Target, a bacterial RelE/StbE-family mRNA interferase toxin of a type II toxin-antitoxin system: MVLFLTKTFQKNFQKLPKNIQTKVENSLRKIHLNPYTGKKLLGELEGEFSFRLGKYRIIYFIYREKNIWIETVRHRKDVYKKK

Starting binder, a nanobody numbered sequentially along the chain: QVQLQESGGGLVQAGGSLRLTCALSERSIGPNALGWFRQPPGKEREFVASLILLFKSAHYTDSVKGRFTISRDNAENTLYLQMNSLKTEDTAVYYCAASLSLFFSENEPNVYWGQGTQVTVSS

Backbone model:
Amino acid sequence: MVLFLTKTFQKNFQKLPKNIQTKVENSLRKIHLNPYTGKKLLGELEGEFSFRLGKYRIIYFIYREKNIWIETVRHRKDVYKKK
Amino acid sequence: QVQLQESGGGLVQAGGSLRLTCALSERSIGPNALGWFRQPPGKEREFVASLILLFKSAHYTDSVKGRFTISRDNAENTLYLQMNSLKTEDTAVYYCAASLSLFFSENEPNVYWGQGTQVTVSS
């Protein structure tokens, strides 16, 4: 399985509190080992997954060749907000 | 494509130091991870160290922790492996590697390899 980061994720990562930033690498390692460990999302985010990191959520999807795309990281209250 | 070229290998006495250098020729796609692997005589290639670029974090195999240091010079697009307190068990061909994935996997098509540089540690 190959894990890719989007530019959107990288920008959102830089905005995280430092104590959360230091935990993101371990979260991505867990997603890499088992991409189905996150919660499946419903509604307009159907087909995407959410991995819990305290009050934040890492949003990602799995593409048919088992490519993992890390799309964004947001506060739990903002997961369904549109930009 | 990423092209990798190692240098700095050689013969060194046990307890000595050596610094390996890896020049990356192009970053048009930009890797997410850089690393060093080694192949001891008669053994399979094994992980030594990696540097995950976004996190600026270094990871090491247990046998080299505290002795080896991976680092990068962005201005010269160069990866280093500083090897201190060398042991005869460190004798191997050392390979520089670049991954488009965030994490290395030897079975991944997104890993690019150098041709290797020989390190020989004599007692």

Both the structures and the binding outcomes reported here were computed from modelled complexes of the two proteins; none was measured.

## Mutant 1: positions 54 and 103

According to the prediction, L to E at position 54 (CDR2) together with F to Y at position 103 (CDR3) made the binder far worse at holding the target than the starting design, which stayed the reference. In the reference, L54 lay against target residues L5 and F13, and F103 covered L28, R29 and H32. Neither new side chain could be placed reliably in the model. A likely reason was the charge of glutamate, which suits the apolar L5 and F13 poorly, but the pair did not show how much the added hydroxyl at 103 contributed.

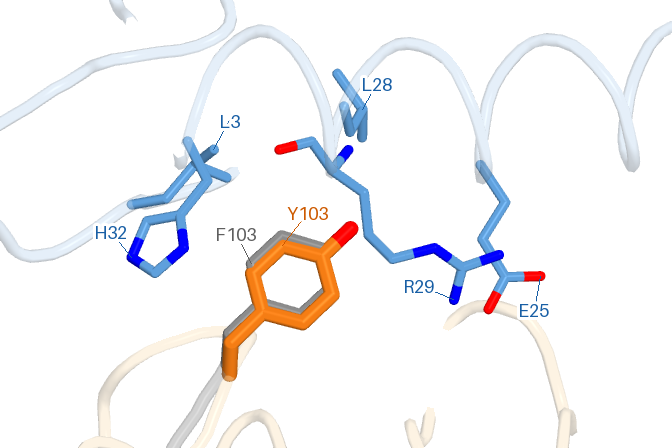
Close-up of F to Y at position 103, with target residues L3, E25, L28, R29 and H32 in blue, the old side chain in gray and the new one in orange. The close-ups each come from a single predicted structure, whose polar contacts are dashed; the text goes by what most predictions agree on, which may be fewer bonds.

## Mutant 2: positions 102 and 110

Following L to V at position 102 and N to Y at position 110, both in CDR3, the target was predicted to be bound far less well than by the reference, which was kept. L102 had paired with L3 of the target backbone to backbone, while its side chain sat against L3, L5 and L28. N110 had only grazed V2 and F4. The model gave no dependable position for either replacement. The much larger tyrosine at 110 may have been hard to accommodate, though the two substitutions were not separated.

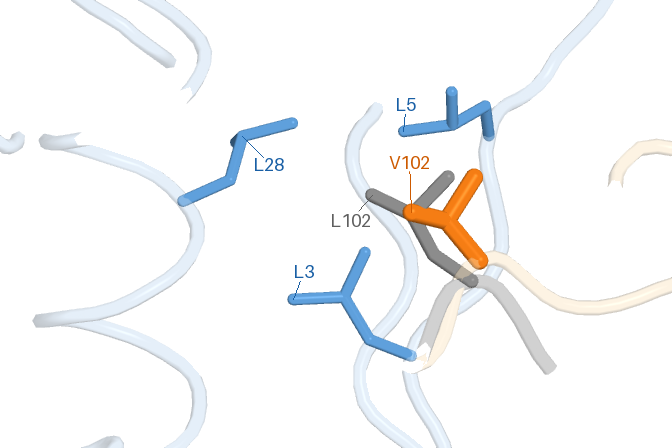
Close-up of L to V at position 102, with target residues L3, L5 and L28.

## Mutant 3: positions 29 and 101

In this binder, I to D at position 29 (CDR1) combined with S to G at position 101 (CDR3) was predicted to improve binding, and the mutant became the new reference. The contacts did not explain the gain. Position 29 had no steady partner on the target before or after. At 101, the serine had rested on V2 and its side chain had hydrogen-bonded to the backbone of L3; glycine gave up that bond and kept only light contact with V2, L3 and F4. Which substitution helped remained open.

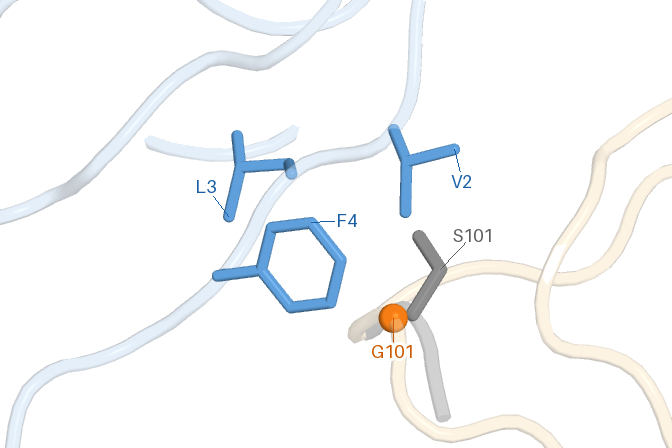
Close-up of S to G at position 101, with target residues V2, L3 and F4.

## Mutant 4: position 55

For F to Y at position 55 in CDR2, the predicted binding outlook was strongly negative, and the reference did not change. F55 had been buried against F13, V24, E25 and L28 of the target, and the tyrosine could not be modelled there with confidence. Tyrosine keeps the aromatic ring but adds a polar hydroxyl, which probably fits poorly in a largely apolar setting. As the only substitution made, it accounted for the whole predicted loss.

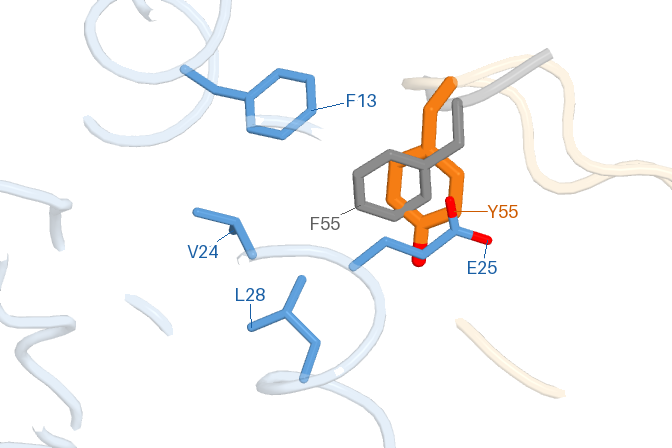
Close-up of F to Y at position 55, with target residues F13, V24, E25 and L28.

## Mutant 5: positions 101, 109 and 110

According to the prediction, G to R at position 101, P to Q at position 109 and N to G at position 110, all in CDR3, made the binder far worse at holding the target, so the reference was retained. G101 and N110 had touched the target's first strand only lightly, G101 at V2, L3 and F4 and N110 at V2 and F4, while P109 had rested on V2. None of the three new residues had a trustworthy modelled position. A long, charged arginine beside apolar V2 and F4 was one plausible cause, but the other two changes could not be excluded.

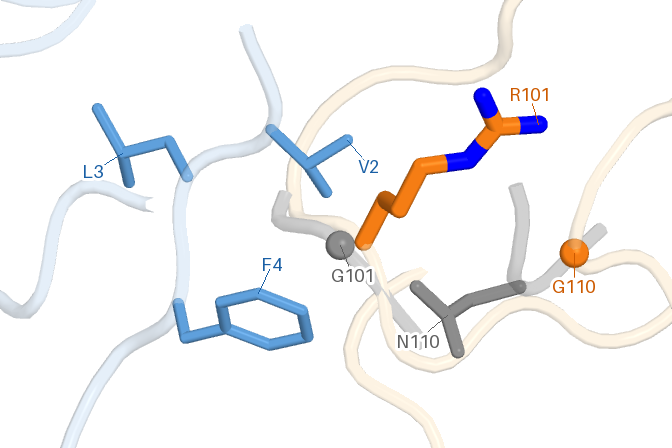
Close-up of G to R at position 101 and N to G at position 110, with target residues V2, L3 and F4.

## Mutant 6: position 100

Following L to E at position 100 in CDR3, the target was predicted to be bound about as well as by the reference, which stayed in place. The leucine had only skimmed F4 of the target, and the glutamate did the same. With so little contact at stake, exchanging an apolar side chain for a charged one probably cost little.

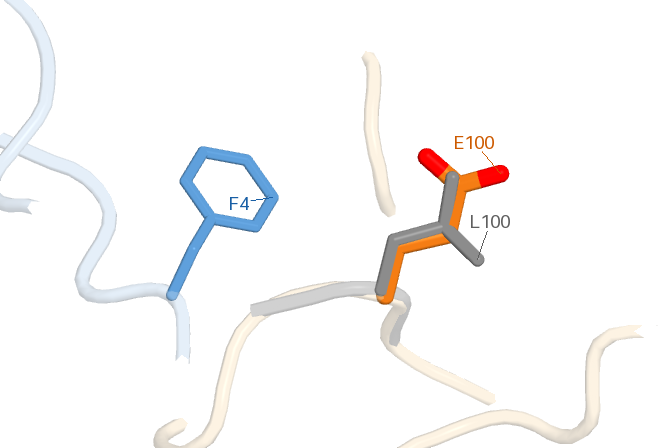
Close-up of L to E at position 100, with target residue F4.

## Mutant 7: positions 101 and 108

In this binder, G to E at position 101 with E to N at position 108, both in CDR3, was predicted to reduce binding, and the reference was kept. E101 made fuller contact with V2 and F4 than the glycine had, and the unchanged L54 gained contact with F9. Against that, N108 lost the contact that E108 had made with V2. The new charge at 101, set beside apolar V2 and F4, may have offset the added contact, though the loss at 108 could equally have contributed.

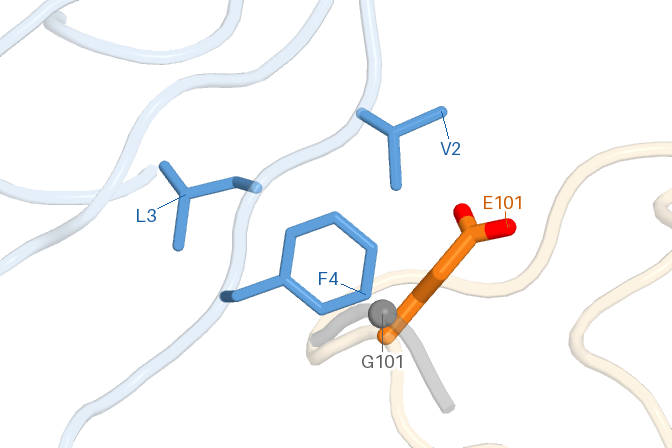
Close-up of G to E at position 101, with target residues V2, L3 and F4.

## Mutant 8: positions 100 and 101

For L to V at position 100 and G to M at position 101, neighbours in CDR3, the predicted binding outlook was strongly negative, and the reference stood. L100 had brushed F4, and G101 had lightly met V2, L3 and F4. Neither replacement settled into a reliable modelled position. Methionine is far bulkier than glycine, and this may have disturbed the close approach to the strand, but the valine was not tested alone.

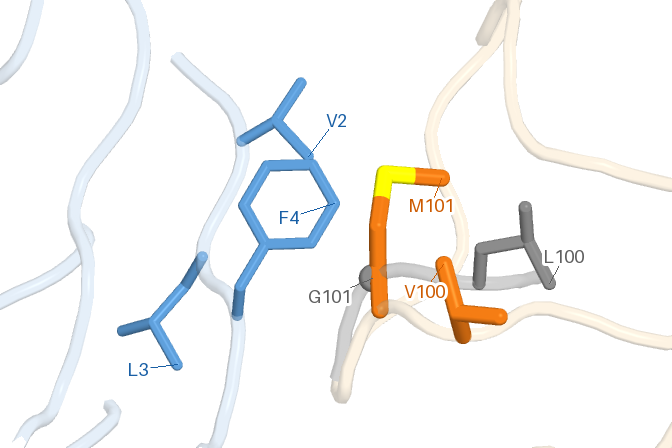
Close-up of L to V at position 100 and G to M at position 101, with target residues V2, L3 and F4.

## Mutant 9: positions 100 and 107

According to the prediction, L to R at position 100 and N to P at position 107, both in CDR3, made the binder neither clearly better nor clearly worse at holding the target, and the reference was unchanged. R100 kept the same slight contact with F4, and position 107 had no steady contact with either residue. Elsewhere, S105 of the binder gained a hydrogen bond to H32. Position 100 probably sat too near the edge of the contact for its charge to matter much.

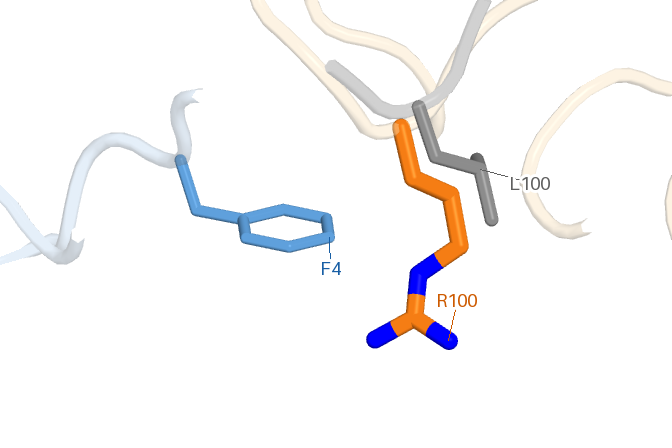
Close-up of L to R at position 100, with target residue F4.

## Mutant 10: positions 54, 100 and 108

Following L to I at position 54 in CDR2, with L to E at position 100 and E to D at position 108 in CDR3, the target was predicted to be bound about as well as by the reference, which was not replaced. I54 kept the leucine's contacts with Q10 and F13 and added L5. E100 still only skimmed F4, and D108 remained against V2. Each substitution at 54 and 108 preserved the character of the side chain, apolar in one case and acidic in the other, which may be why little changed.

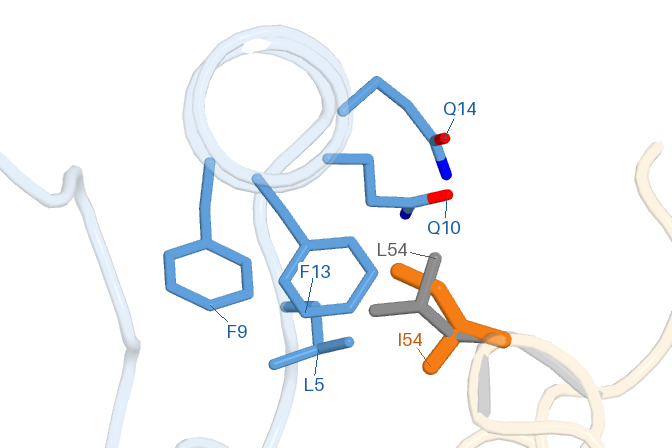
Close-up of L to I at position 54, with target residues L5, F9, Q10, F13 and Q14.

## Mutant 11: positions 52 and 55

In this binder, I to M at position 52 and F to Q at position 55, both in CDR2, were together predicted to reduce binding greatly, and the reference was kept. I52 had made marginal contact with E25 and R29, whereas F55 had been packed among F13, V24, E25 and L28. Neither new residue could be placed with confidence. Glutamine is polar and has no ring to fill the space left by phenylalanine, a likely source of the loss, although the methionine was not tested separately.

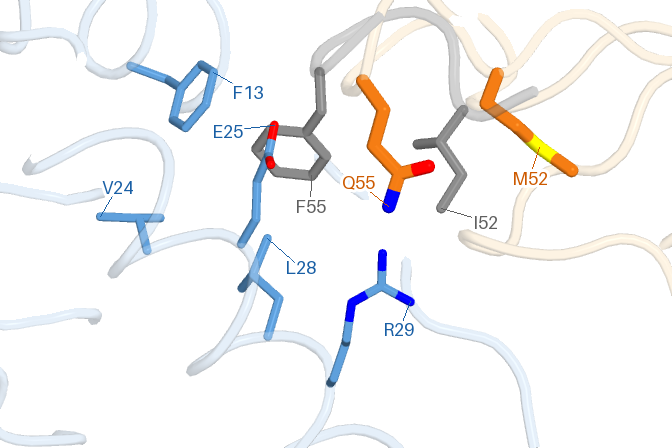
Close-up of I to M at position 52 and F to Q at position 55, with target residues F13, V24, E25, L28 and R29.

## Mutant 12: position 101

For G to W at position 101 in CDR3, the predicted binding outlook was negative, and the reference did not change. The tryptophan made more contact with V2 and F4 than the glycine had, so the contacts alone did not account for the result. The likeliest explanation was size: a large side chain at this point may have cost more in fit than it returned in contact. No other substitution was present to share the effect.

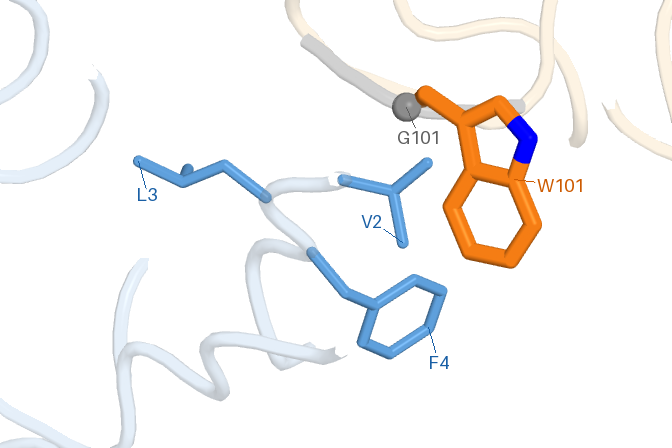
Close-up of G to W at position 101, with target residues V2, L3 and F4.

## Mutant 13: positions 54, 55 and 57

According to the prediction, L to I at position 54, F to I at position 55 and S to T at position 57, all in CDR2, made the binder far worse at holding the target, and the reference was retained. In the reference, L54 met Q10 and F13, F55 lay against F13, V24, E25 and L28, and S57 hydrogen-bonded to E25. None of the replacements had a dependable position. I54 had been tolerated in mutant 10, so suspicion fell on the other two, perhaps chiefly on the loss of the aromatic ring at 55.

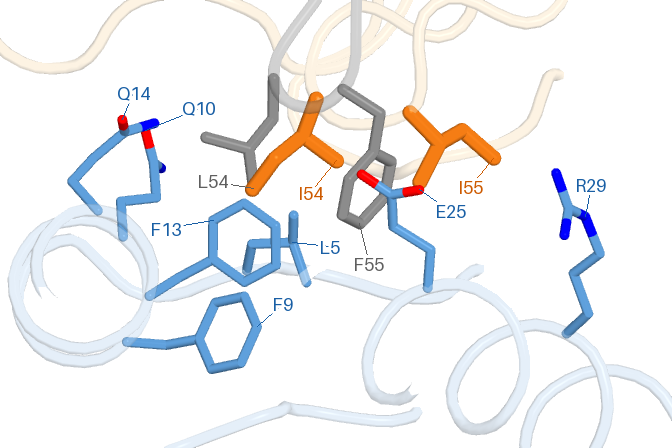
Close-up of L to I at position 54 and F to I at position 55, with target residues L5, F9, Q10, F13, Q14, E25 and R29.

## Mutant 14: positions 101, 103 and 109

Following G to A at position 101, F to M at position 103 and P to Q at position 109, all in CDR3, the target was predicted to be bound far less well than by the reference, which stayed. A101 rested on F4. M103 kept R29 and H32 but lost the phenylalanine's contacts with L3 and L28, and Q109 lost the proline's contact with V2. L54 gained F9. Methionine has no aromatic ring, and the reduced cover at 103 may have mattered most, but the three effects were not isolated.

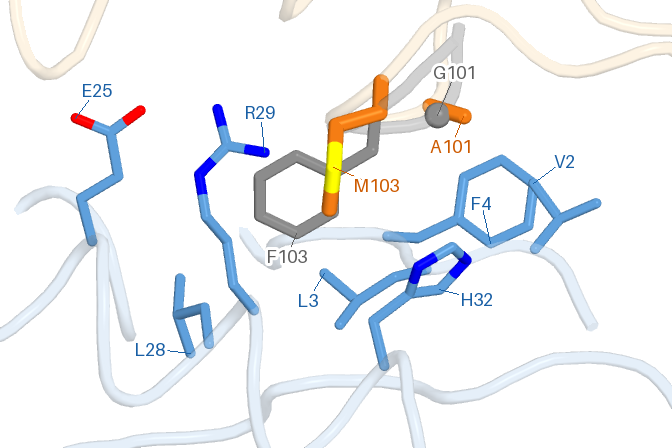
Close-up of G to A at position 101 and F to M at position 103, with target residues V2, L3, F4, E25, L28, R29 and H32.

## Mutant 15: positions 54, 100 and 102

In this binder, L to I at position 54, L to E at position 100 and L to V at position 102 were together predicted to improve binding, and the mutant became the new reference. I54 held Q10 and F13 and added L5 and F9. E100 still only skimmed F4. V102 kept its backbone pairing with L3 and its contact with L3 and L5, but let go of L28. The wider apolar contact at 54 may have helped, though similar substitutions at 54 and 100 had brought no clear gain in mutant 10, so the credit could not be assigned.

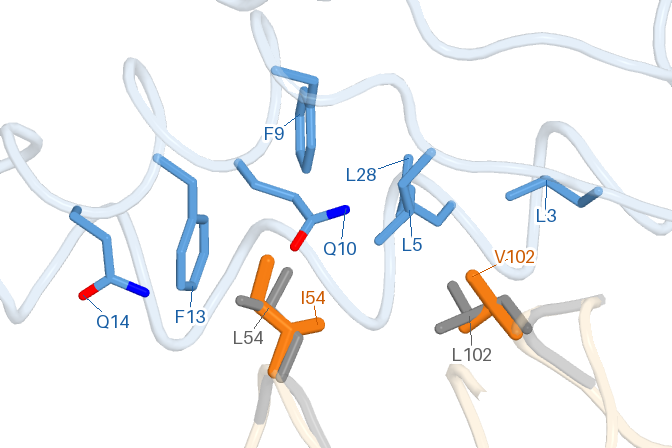
Close-up of L to I at position 54 and L to V at position 102, with target residues L3, L5, F9, Q10, F13, Q14 and L28.

## Mutant 16: positions 58 and 109

For A to T at position 58 in CDR2 and P to E at position 109 in CDR3, the predicted binding outlook was positive, and the mutant replaced the reference. The contacts offered little explanation. Position 58 had no steady partner before or after, and E109 gained only a light touch on V2 where P109 had made no lasting contact. The added negative charge may have suited a target rich in lysine and arginine, but this remained a tentative inference.

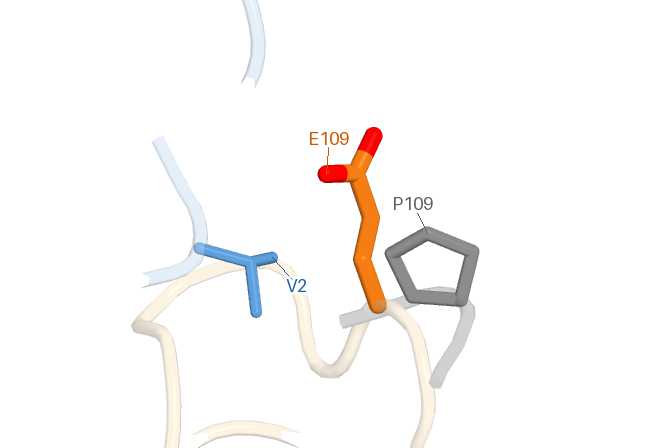
Close-up of P to E at position 109, with target residue V2.

## Mutant 17: positions 55, 59 and 101

According to the prediction, F to W at position 55 and H to Y at position 59 in CDR2, with G to F at position 101 in CDR3, made the binder far worse at holding the target, so the reference was kept. F55 had its usual place against F13, V24, E25 and L28; H59 had hydrogen-bonded to E25 and R29 and lain against R29; G101 had lightly met V2, L3 and F4. No replacement had a reliable position. All three were larger than the residues they replaced, and crowding was a plausible cause, with no way to tell which mattered most.

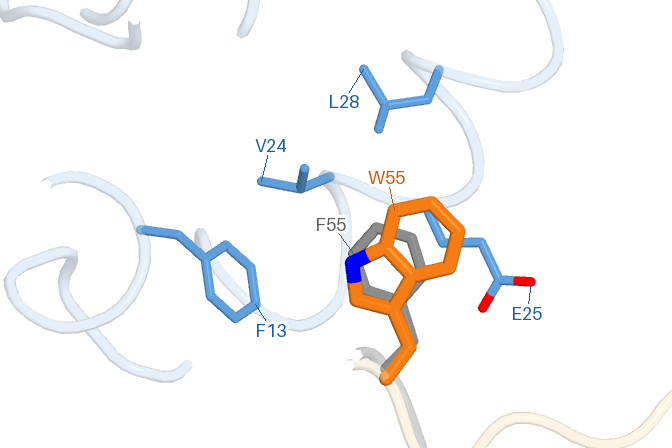
Close-up of F to W at position 55, laid onto the earlier design's pose, with target residues F13, V24, E25 and L28.

## Mutant 18: position 31

Following P to I at position 31 in CDR1, the target was predicted to be bound better than by the reference, and this mutant took its place. Neither the proline nor the isoleucine had a steady contact with the target. The differences appeared elsewhere in the binder: N32 came to rest on L5, and E100 met F4 more fully. The substitution may therefore have acted indirectly, through the neighbouring residues.

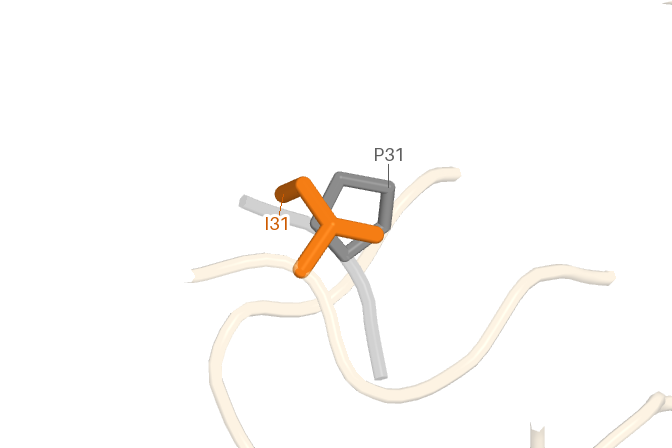
Close-up of P to I at position 31, where no target residue is close enough to be drawn.

## The final design

Mutant 18 was the best design overall, and was predicted to bind far better than the starting nanobody. It carried D29, I31, I54, T58, E100, G101, V102 and E109.

Final binder: QVQLQESGGGLVQAGGSLRLTCALSERSDGINALGWFRQPPGKEREFVASLILIFKSTHYTDSVKGRFTISRDNAENTLYLQMNSLKTEDTAVYYCAASEGVFFSENEENVYWGQGTQVTVSS

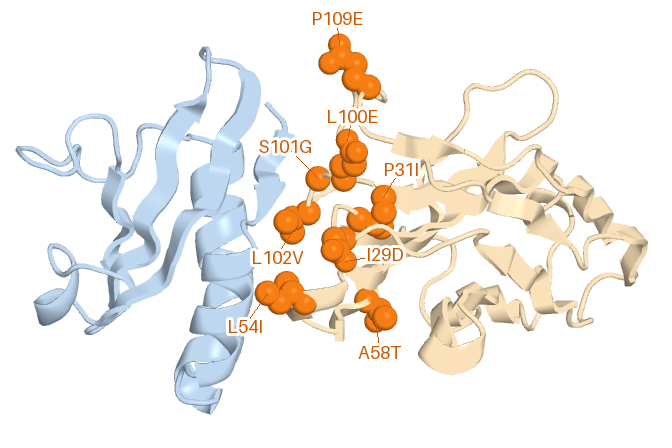
The whole final complex, with the target in pale blue, the binder in pale orange and the side chains that differ from the start as orange spheres.

## What this target wants from a binder

The predictions favored an apolar CDR2 tip set against the target's helices. Position 54 suited leucine or isoleucine, which reached F13 and Q10 and, in the final design, L5 and F9; glutamate appeared there only in a failed pair. Position 55 called for phenylalanine. Tyrosine alone was predicted to be strongly harmful, and glutamine, isoleucine and tryptophan all failed in company. Nearby, S57 and H59 supplied hydrogen bonds to E25, with H59 also reaching R29. Both are best kept, although their replacements were never tested alone.

In CDR3, position 102 needed a modest aliphatic residue that preserved the backbone pairing with L3. Valine served in the final design, despite failing earlier beside Y110. F103 covered L28, R29 and H32, and its tyrosine and methionine replacements appeared only in failed combinations. Position 101 favored glycine: tryptophan alone was predicted to be worse, and every other larger residue tried in its place came in a losing mutant. Position 100 was permissive, accepting glutamate or arginine with little predicted change.

Acidic residues at the rim may also help. D29 formed a salt bridge with K7 in the final model, and E109 arrived with a predicted gain, but neither was isolated. The clearest things to avoid were a polar hydroxyl on the ring at 55 and bulk at 101, since each of these was predicted to do harm on its own.